# Design review of a minibinder against dTDP-4-dehydrorhamnose 3,5-epimerase

The target is dTDP-4-dehydrorhamnose 3,5-epimerase from Actinomycetes, an enzyme of the bacterial pathway that makes the activated sugar dTDP-L-rhamnose.

Target sequence: MRIEETTIPGAFLIEPDHISDDRGVFYESMRSDELERAGGITFQPLQINYSVSRRHTLRGIHSVSSPPGQAKYVTCVRGVLRDILVDLRVGSPTFGRHQVNELDAASGRSVYVPEGVGHGFLALTDDSCICYVVSSTYVPGTQIDINPLDPDLDLPWDCAGTPLISDKDAKAPTLAEALAAGTLSDFDAA

The site consists of a short, alanine-rich helix and the loops and strand around it. A helical minibinder of 64 residues lies across it.

Starting binder sequence: SEEEELIEKMKEELIKAMKLAIKNRDDHKYRRKAFNLWNDYIRENPKGVFNKEVKELATRVYLE

Predicted complex (target, then binder):
Amino acid sequence: MRIEETTIPGAFLIEPDHISDDRGVFYESMRSDELERAGGITFQPLQINYSVSRRHTLRGIHSVSSPPGQAKYVTCVRGVLRDILVDLRVGSPTFGRHQVNELDAASGRSVYVPEGVGHGFLALTDDSCICYVVSSTYVPGTQIDINPLDPDLDLPWDCAGTPLISDKDAKAPTLAEALAAGTLSDFDAA
Amino acid sequence: SEEEELIEKMKEELIKAMKLAIKNRDDHKYRRKAFNLWNDYIRENPKGVFNKEVKELATRVYLE
């Protein structure tokens, strides 16, 4: 598998090697030994979540404050997703920058999302299924939500129609509002 | 030092832009410029997020 750091420090794109024959395709989706070797990542999986979404469903931008924080290993297992990371770590050299990835079941491409980096996606196909392997379970009061349609971020969702967004995500603060309110996590440069 | 002088200049430009955004609340261009300068300042000076004057102005620009 090929593992490459994105422009956002500590975030990685993972491309599996496909083995094909007349029956179909096999690939290794996640290898914790490869994450440690290639990226120095000590990833502790604690919970696995799936979501199934209608085409044009937009979820995000979500992060978890530290403690406990939350790292994520994100894979599309059915359909096609436009995946966007936003660096929400105050003081990061890439604070407020984003990374766009296409995740699809055919490629098996995955994204490693470090603690403090925001994650969201747009479902490009009906019945799109995303798998999250996460490093922490739910802790009340730790959710960080940023409006995915924040005009200052201007994230390149490029939705072909009207996105389907939860009330919570649609009412989430802009990045500027969250920064001014002091609700974001600090970047640990040490 | 040259780094300290650069950071001080960035802070001065940010404060000026935040004051303009307060003066021109109905024009989104001023809020966007202030936010872009704030991001630049924070990327070069992470401790600057706790600067008292910047924090007070940011509250007035973004939280009212």

The target's helix presents a largely nonpolar surface of L175, A176, L179, A180 and A181, interrupted by the acidic E177. One loop carries D152 and D154, and another runs from V90 through F95 into a strand bearing R97. In the starting design, binder helix 2 meets the site through H28, F35, W38, N39, I42 and R43. Helix 3 adds P46 and V49, and helix 4 adds Y62 and L63. Throughout, residues numbered 90 or above belong to the target, and the others to the binder.

Each step applies one or two replacements to the working design, meaning the best one so far, and is compared with it. All structures and binding outcomes here are computational estimates, and none has been measured.

Step 1. H28R and R32K, both in helix 2, rank far higher than the start and are carried forward. H28 forms a hydrogen bond with target D152, whereas R28 forms a salt bridge with it and also rests against P151. Position 32 only grazes this loop with either side chain, though lysine extends that light contact to D154. A long, reliably positive side chain at 28 plausibly suits the acidic loop better than histidine, but the gain belongs to the pair.

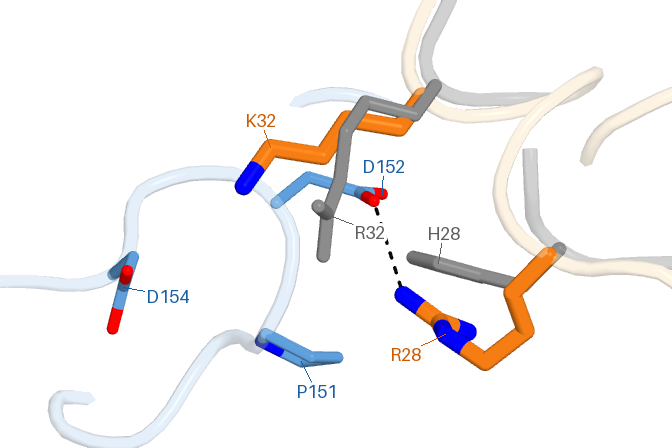
H28R and R32K beside target P151, D152 and D154, with old side chains in gray, new ones in orange and target residues in blue. These views use one predicted model apiece and draw its polar contacts as dashes; the text counts only contacts that most of the models share.

Step 2. With K32F and R43E in helix 2, the design ranks far lower, and both are dropped. The variant has no reliable placement on the target, so only the old contacts offer clues. R43 lies against target P93, F95 and R97 and hydrogen-bonds to the F95 backbone. Glutamate would remove the like-charge pairing with R97, but it cannot donate that bond. K32F also takes a positive charge away from the acidic loop, and either loss could matter.

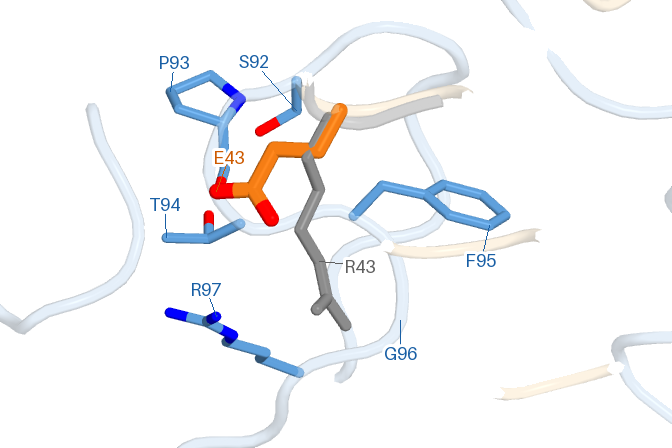
R43E, with the variant laid onto the earlier design's pose, near target P93, F95 and R97.

Step 3. N39V in helix 2 improves the modelled interface and joins the working design. Both side chains sit against target F95, and the small nonpolar valine is probably a better partner for an aromatic ring than a polar amide is. Nearby, binder W38 gains contact with target A176, while I42 loses contact with V90.

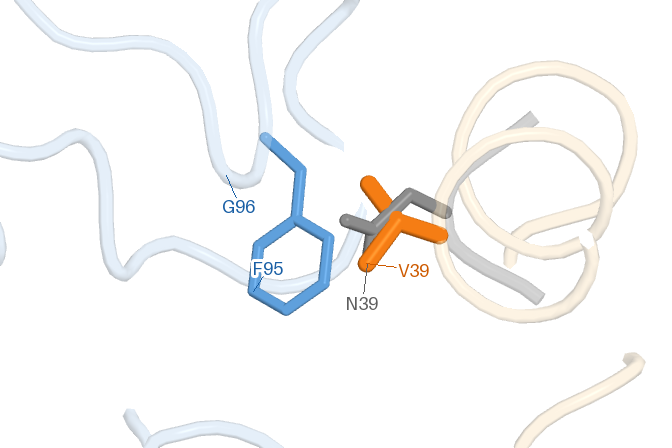
N39V next to target F95 and G96.

Step 4. R28Y leaves the ranking about level, so R28 stays. Like arginine, tyrosine lies against target P151 and hydrogen-bonds to its backbone. It exchanges the salt bridge with D152 for hydrogen bonds to that residue's side chain and backbone. Elsewhere, binder K32 loses the salt bridge it now has with D154, and I42 loses contact with F95. The new bonds may offset these losses, which suggests that a charge at 28 is not essential.

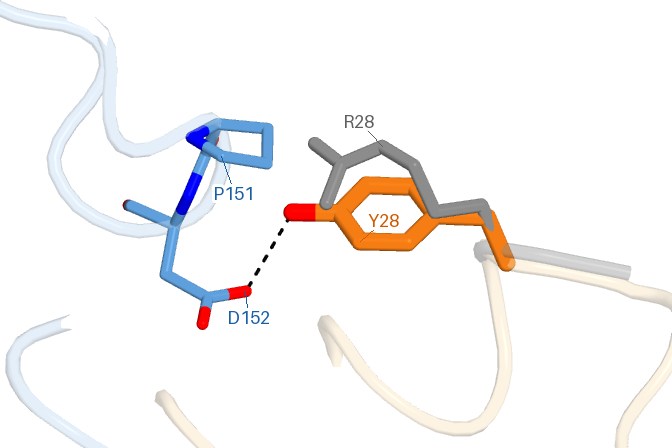
R28Y beside target P151 and D152.

Step 5. P46I, in helix 3, ranks lower and is set aside. Proline rests on target G91, while isoleucine touches both G91 and V90, and binder R31 gains a salt bridge with E177. These added contacts do not explain the decline. One possibility is that proline's constrained backbone helps position helix 3.

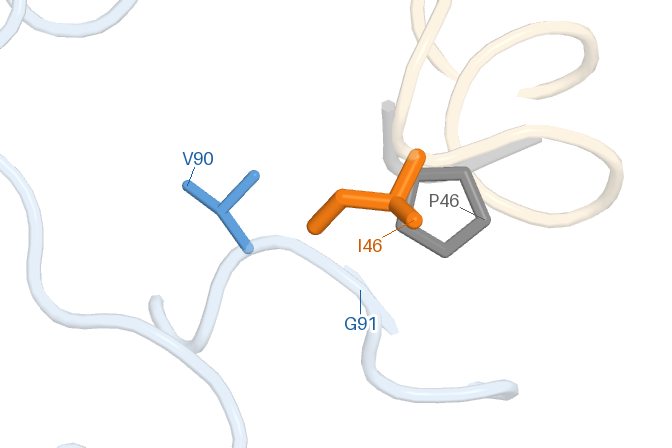
P46I with target V90 and G91.

Step 6. F35K in helix 2 ranks far lower, and F35 is retained. The phenyl ring spans target D152, L175 and A176, linking the acidic loop to the helix, whereas the lysine variant finds no dependable binding arrangement in the model. Although an aspartate is close, putting a charge against the nonpolar L175 and A176 probably costs more than it returns.

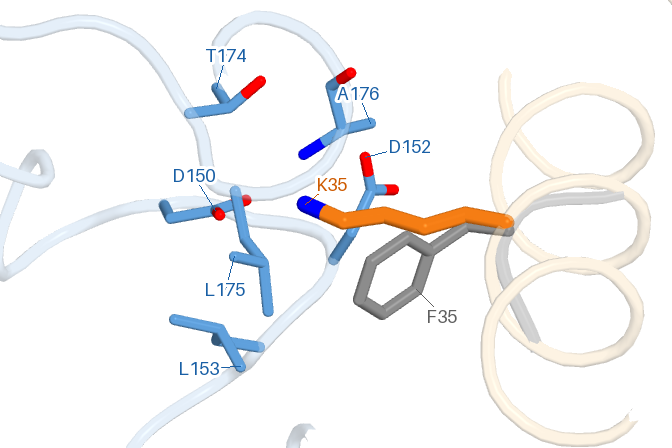
F35K, with the variant laid onto the earlier design's pose, among target D152, L153, L175 and A176.

Step 7. Under A58V and Y62F, both in helix 4, the modelled interface deteriorates, and neither is kept. A58 just brushes target A180, and V58 holds no consistent contact. The ring at 62 stays on A176 but trades E177 for D152. Binder L63 gains A176, yet R28 loses its salt bridge, F35 loses A176 and W38 loses A180. Such scattered changes suggest that the binder shifts on the site, though this step cannot show which replacement is responsible.

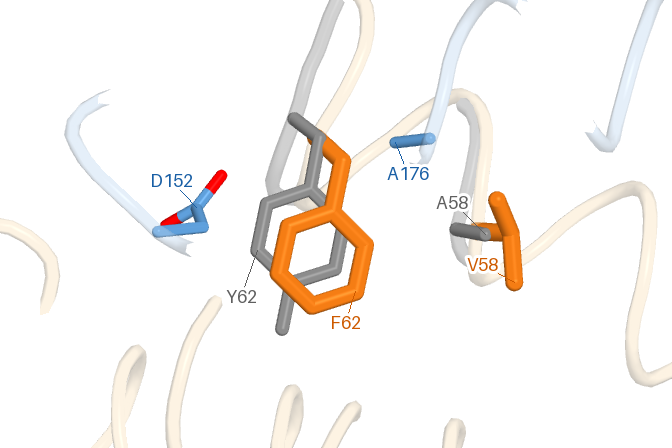
A58V and Y62F, with the old binder laid onto the new pose, near target D152 and A176.

Step 8. R28Q together with A58L ranks far lower, leaving the working design unchanged. The prediction cannot place this variant with confidence. Glutamine is shorter than arginine and cannot form its salt bridge with target D152, while leucine may be too bulky where alanine skims A180. Either effect, or both, could unseat the binder.

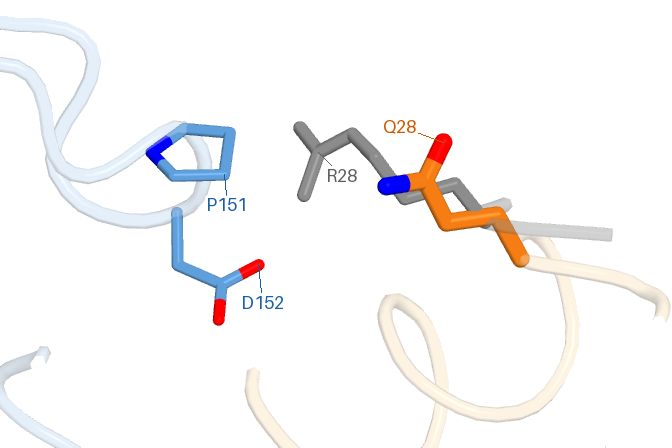
R28Q near target P151 and D152.

Step 9. P46D ranks lower, so proline remains. The contact with target G91 disappears, and aspartate finds no lasting partner in its place. A carboxylate has little to gain beside V90 and G91. Since nonpolar isoleucine also ranks lower here, the loss of proline's shape may be the shared cause.

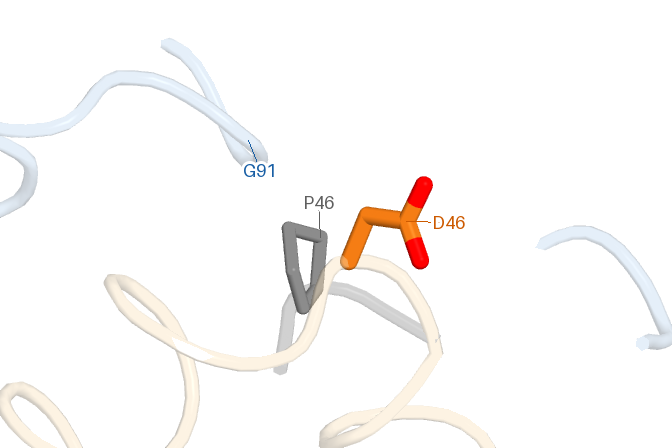
P46D beside target G91.

Step 10. Combining R31F in helix 2 with V49M in helix 3 lowers the ranking, and the pair is discarded. Position 31 only grazes target D152 before and after, and methionine meets V90 as valine does. The contacts therefore leave the result unexplained. Removing a positive charge near the acidic loop and adding a flexible side chain at 49 are both possible costs.

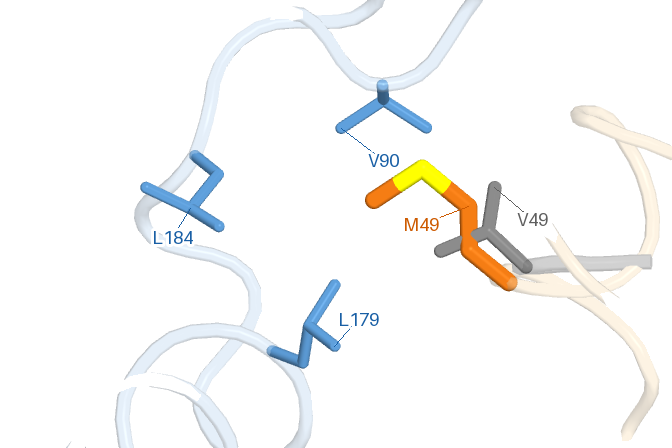
V49M among target V90, L179 and L184.

Step 11. With V39R and R43H, the modelled interface deteriorates sharply, and V39 and R43 stay. R39 keeps contact with target F95 and extends to G96 and R97, bringing positive charges close together. H43 touches P93 and hydrogen-bonds to its backbone, but gives up F95 and R97. Binder D40 gains a salt bridge with R97, while F35 loses D152 and W38 loses A176. As in step 2, a large drop accompanies the removal of R43, but again a second replacement prevents a firm attribution.

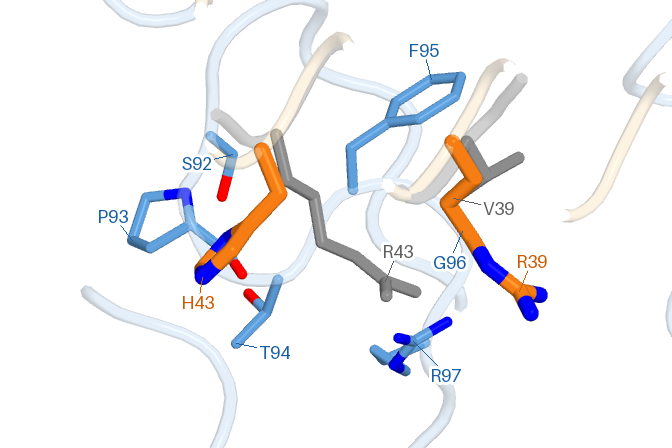
V39R and R43H along target P93, F95, G96 and R97.

Step 12. Y62F on its own ranks lower and is not adopted. Without the hydroxyl, the ring keeps target A176 but loses E177, and the neighboring binder L63 loses A181. Tyrosine's polar tip appears to suit this acidic edge of the target helix. The replacement could therefore account for some or all of the decline in step 7.

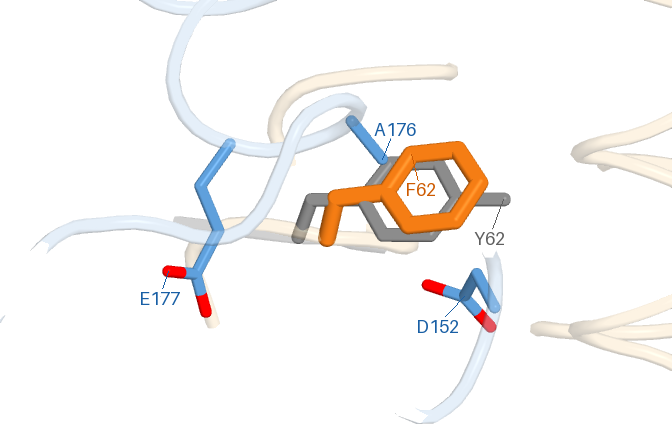
Y62F with target D152, A176 and E177.

Step 13. V49L ranks higher and becomes part of the working design. Leucine lies against target V90 just as valine does, and binder R43 loses its packing against F95, so the contacts give no clear reason for the gain. The longer branched side chain may simply fill the nonpolar space beside V90 more snugly. Methionine, tried only alongside R31F, offers no clean comparison.

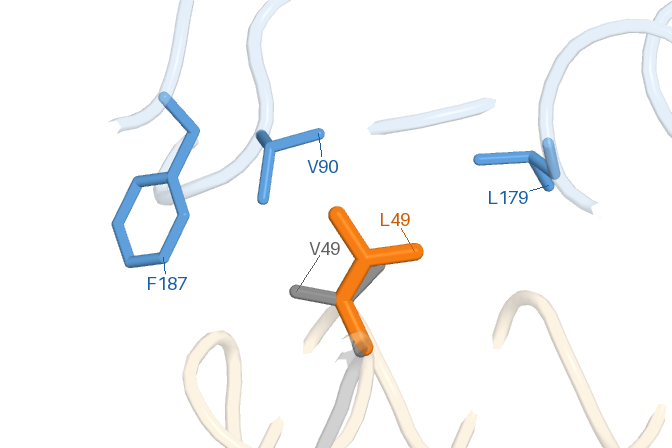
V49L among target V90, L179 and F187.

Step 14. R31K and F35M together rank far lower, and both are rejected. Position 31 keeps its charge and its faint contact with target D152. M35 retains L153, L175 and A176 but loses phenylalanine's contact with D152, while binder R43 regains F95. Loss of the broad, rigid ring is the likelier cause, in keeping with step 6, although R31K may contribute.

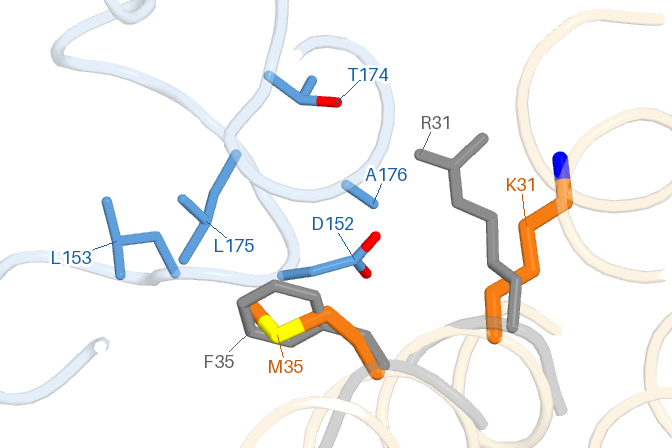
R31K and F35M near target D152, L153, L175 and A176.

Step 15. The modelled interface deteriorates with F35W and P46S, so the working design stands. Tryptophan reaches target F95 and L179 but gives up L153. Serine only brushes G91, where proline now contacts both G91 and F187. Binder R43 regains F95, but K32 loses its salt bridge with D154 and W38 loses A176. The larger ring may displace its neighbors, yet the other replacements of P46 also rank lower, so tryptophan cannot be singled out.

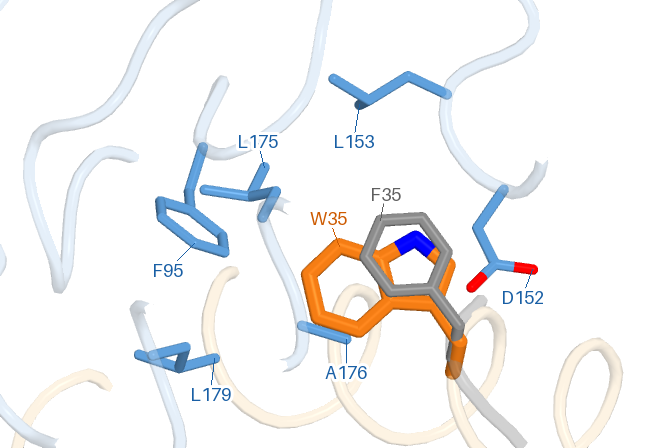
F35W surrounded by target F95, D152, L153, L175, A176 and L179.

Step 16. W38F in helix 2 ranks lower, and W38 is kept. Tryptophan covers target A176, L179 and A180, whereas phenylalanine reaches only L179. Binder K32 swaps its salt bridge with D154 for a hydrogen bond to the D152 backbone, R43 regains F95, and L49 picks up L179. These adjustments apparently fail to make up for the indole's wide coverage of the target helix.

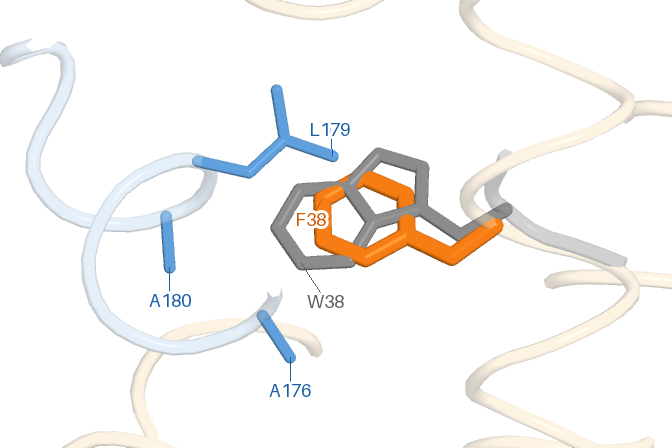
W38F against target A176, L179 and A180.

The best design overall comes from step 13 and carries H28R, R32K, N39V and V49L. It ranks far higher than the start, and its interface is predicted with confidence.

Final binder sequence: SEEEELIEKMKEELIKAMKLAIKNRDDRKYRKKAFNLWVDYIRENPKGLFNKEVKELATRVYLE

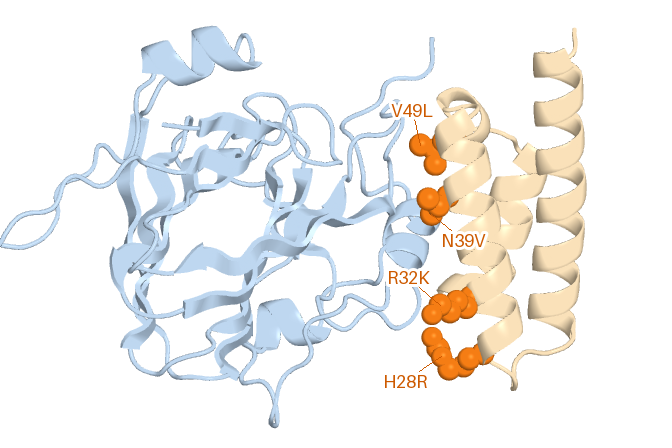
The whole final complex, with the target in pale blue, the binder in pale orange and side chains that differ from the start as orange spheres.

Against the target's helix, the predictions favor broad aromatic side chains. Binder F35 connects L175 and A176 to the D152 and L153 loop, W38 covers A176, L179 and A180, and Y62 reaches E177. At the acidic loop they favor R28 and K32, which form salt bridges with D152 and D154, although a hydrogen-bonding tyrosine at 28 does about as well.

Along the target stretch from V90 to R97, the favored binder residues are a small nonpolar valine at 39 against F95, proline at 46 against G91 and leucine at 49 against V90. R43 bonds to the F95 backbone and seems worth keeping despite the nearby R97, though that evidence comes only from paired replacements. Binder I42, F50 and L63 complete the nonpolar contact surface, with F50 against target F187 to A189, but no alternatives to them are tested.

The predictions disfavor lysine at 35, a smaller ring at 38, isoleucine or aspartate at 46 and loss of the hydroxyl at 62. Methionine or tryptophan at 35, arginine at 39, glutamine at 28 and larger side chains at 58 also call for caution, with less certainty, because each ranks lower only as half of a pair.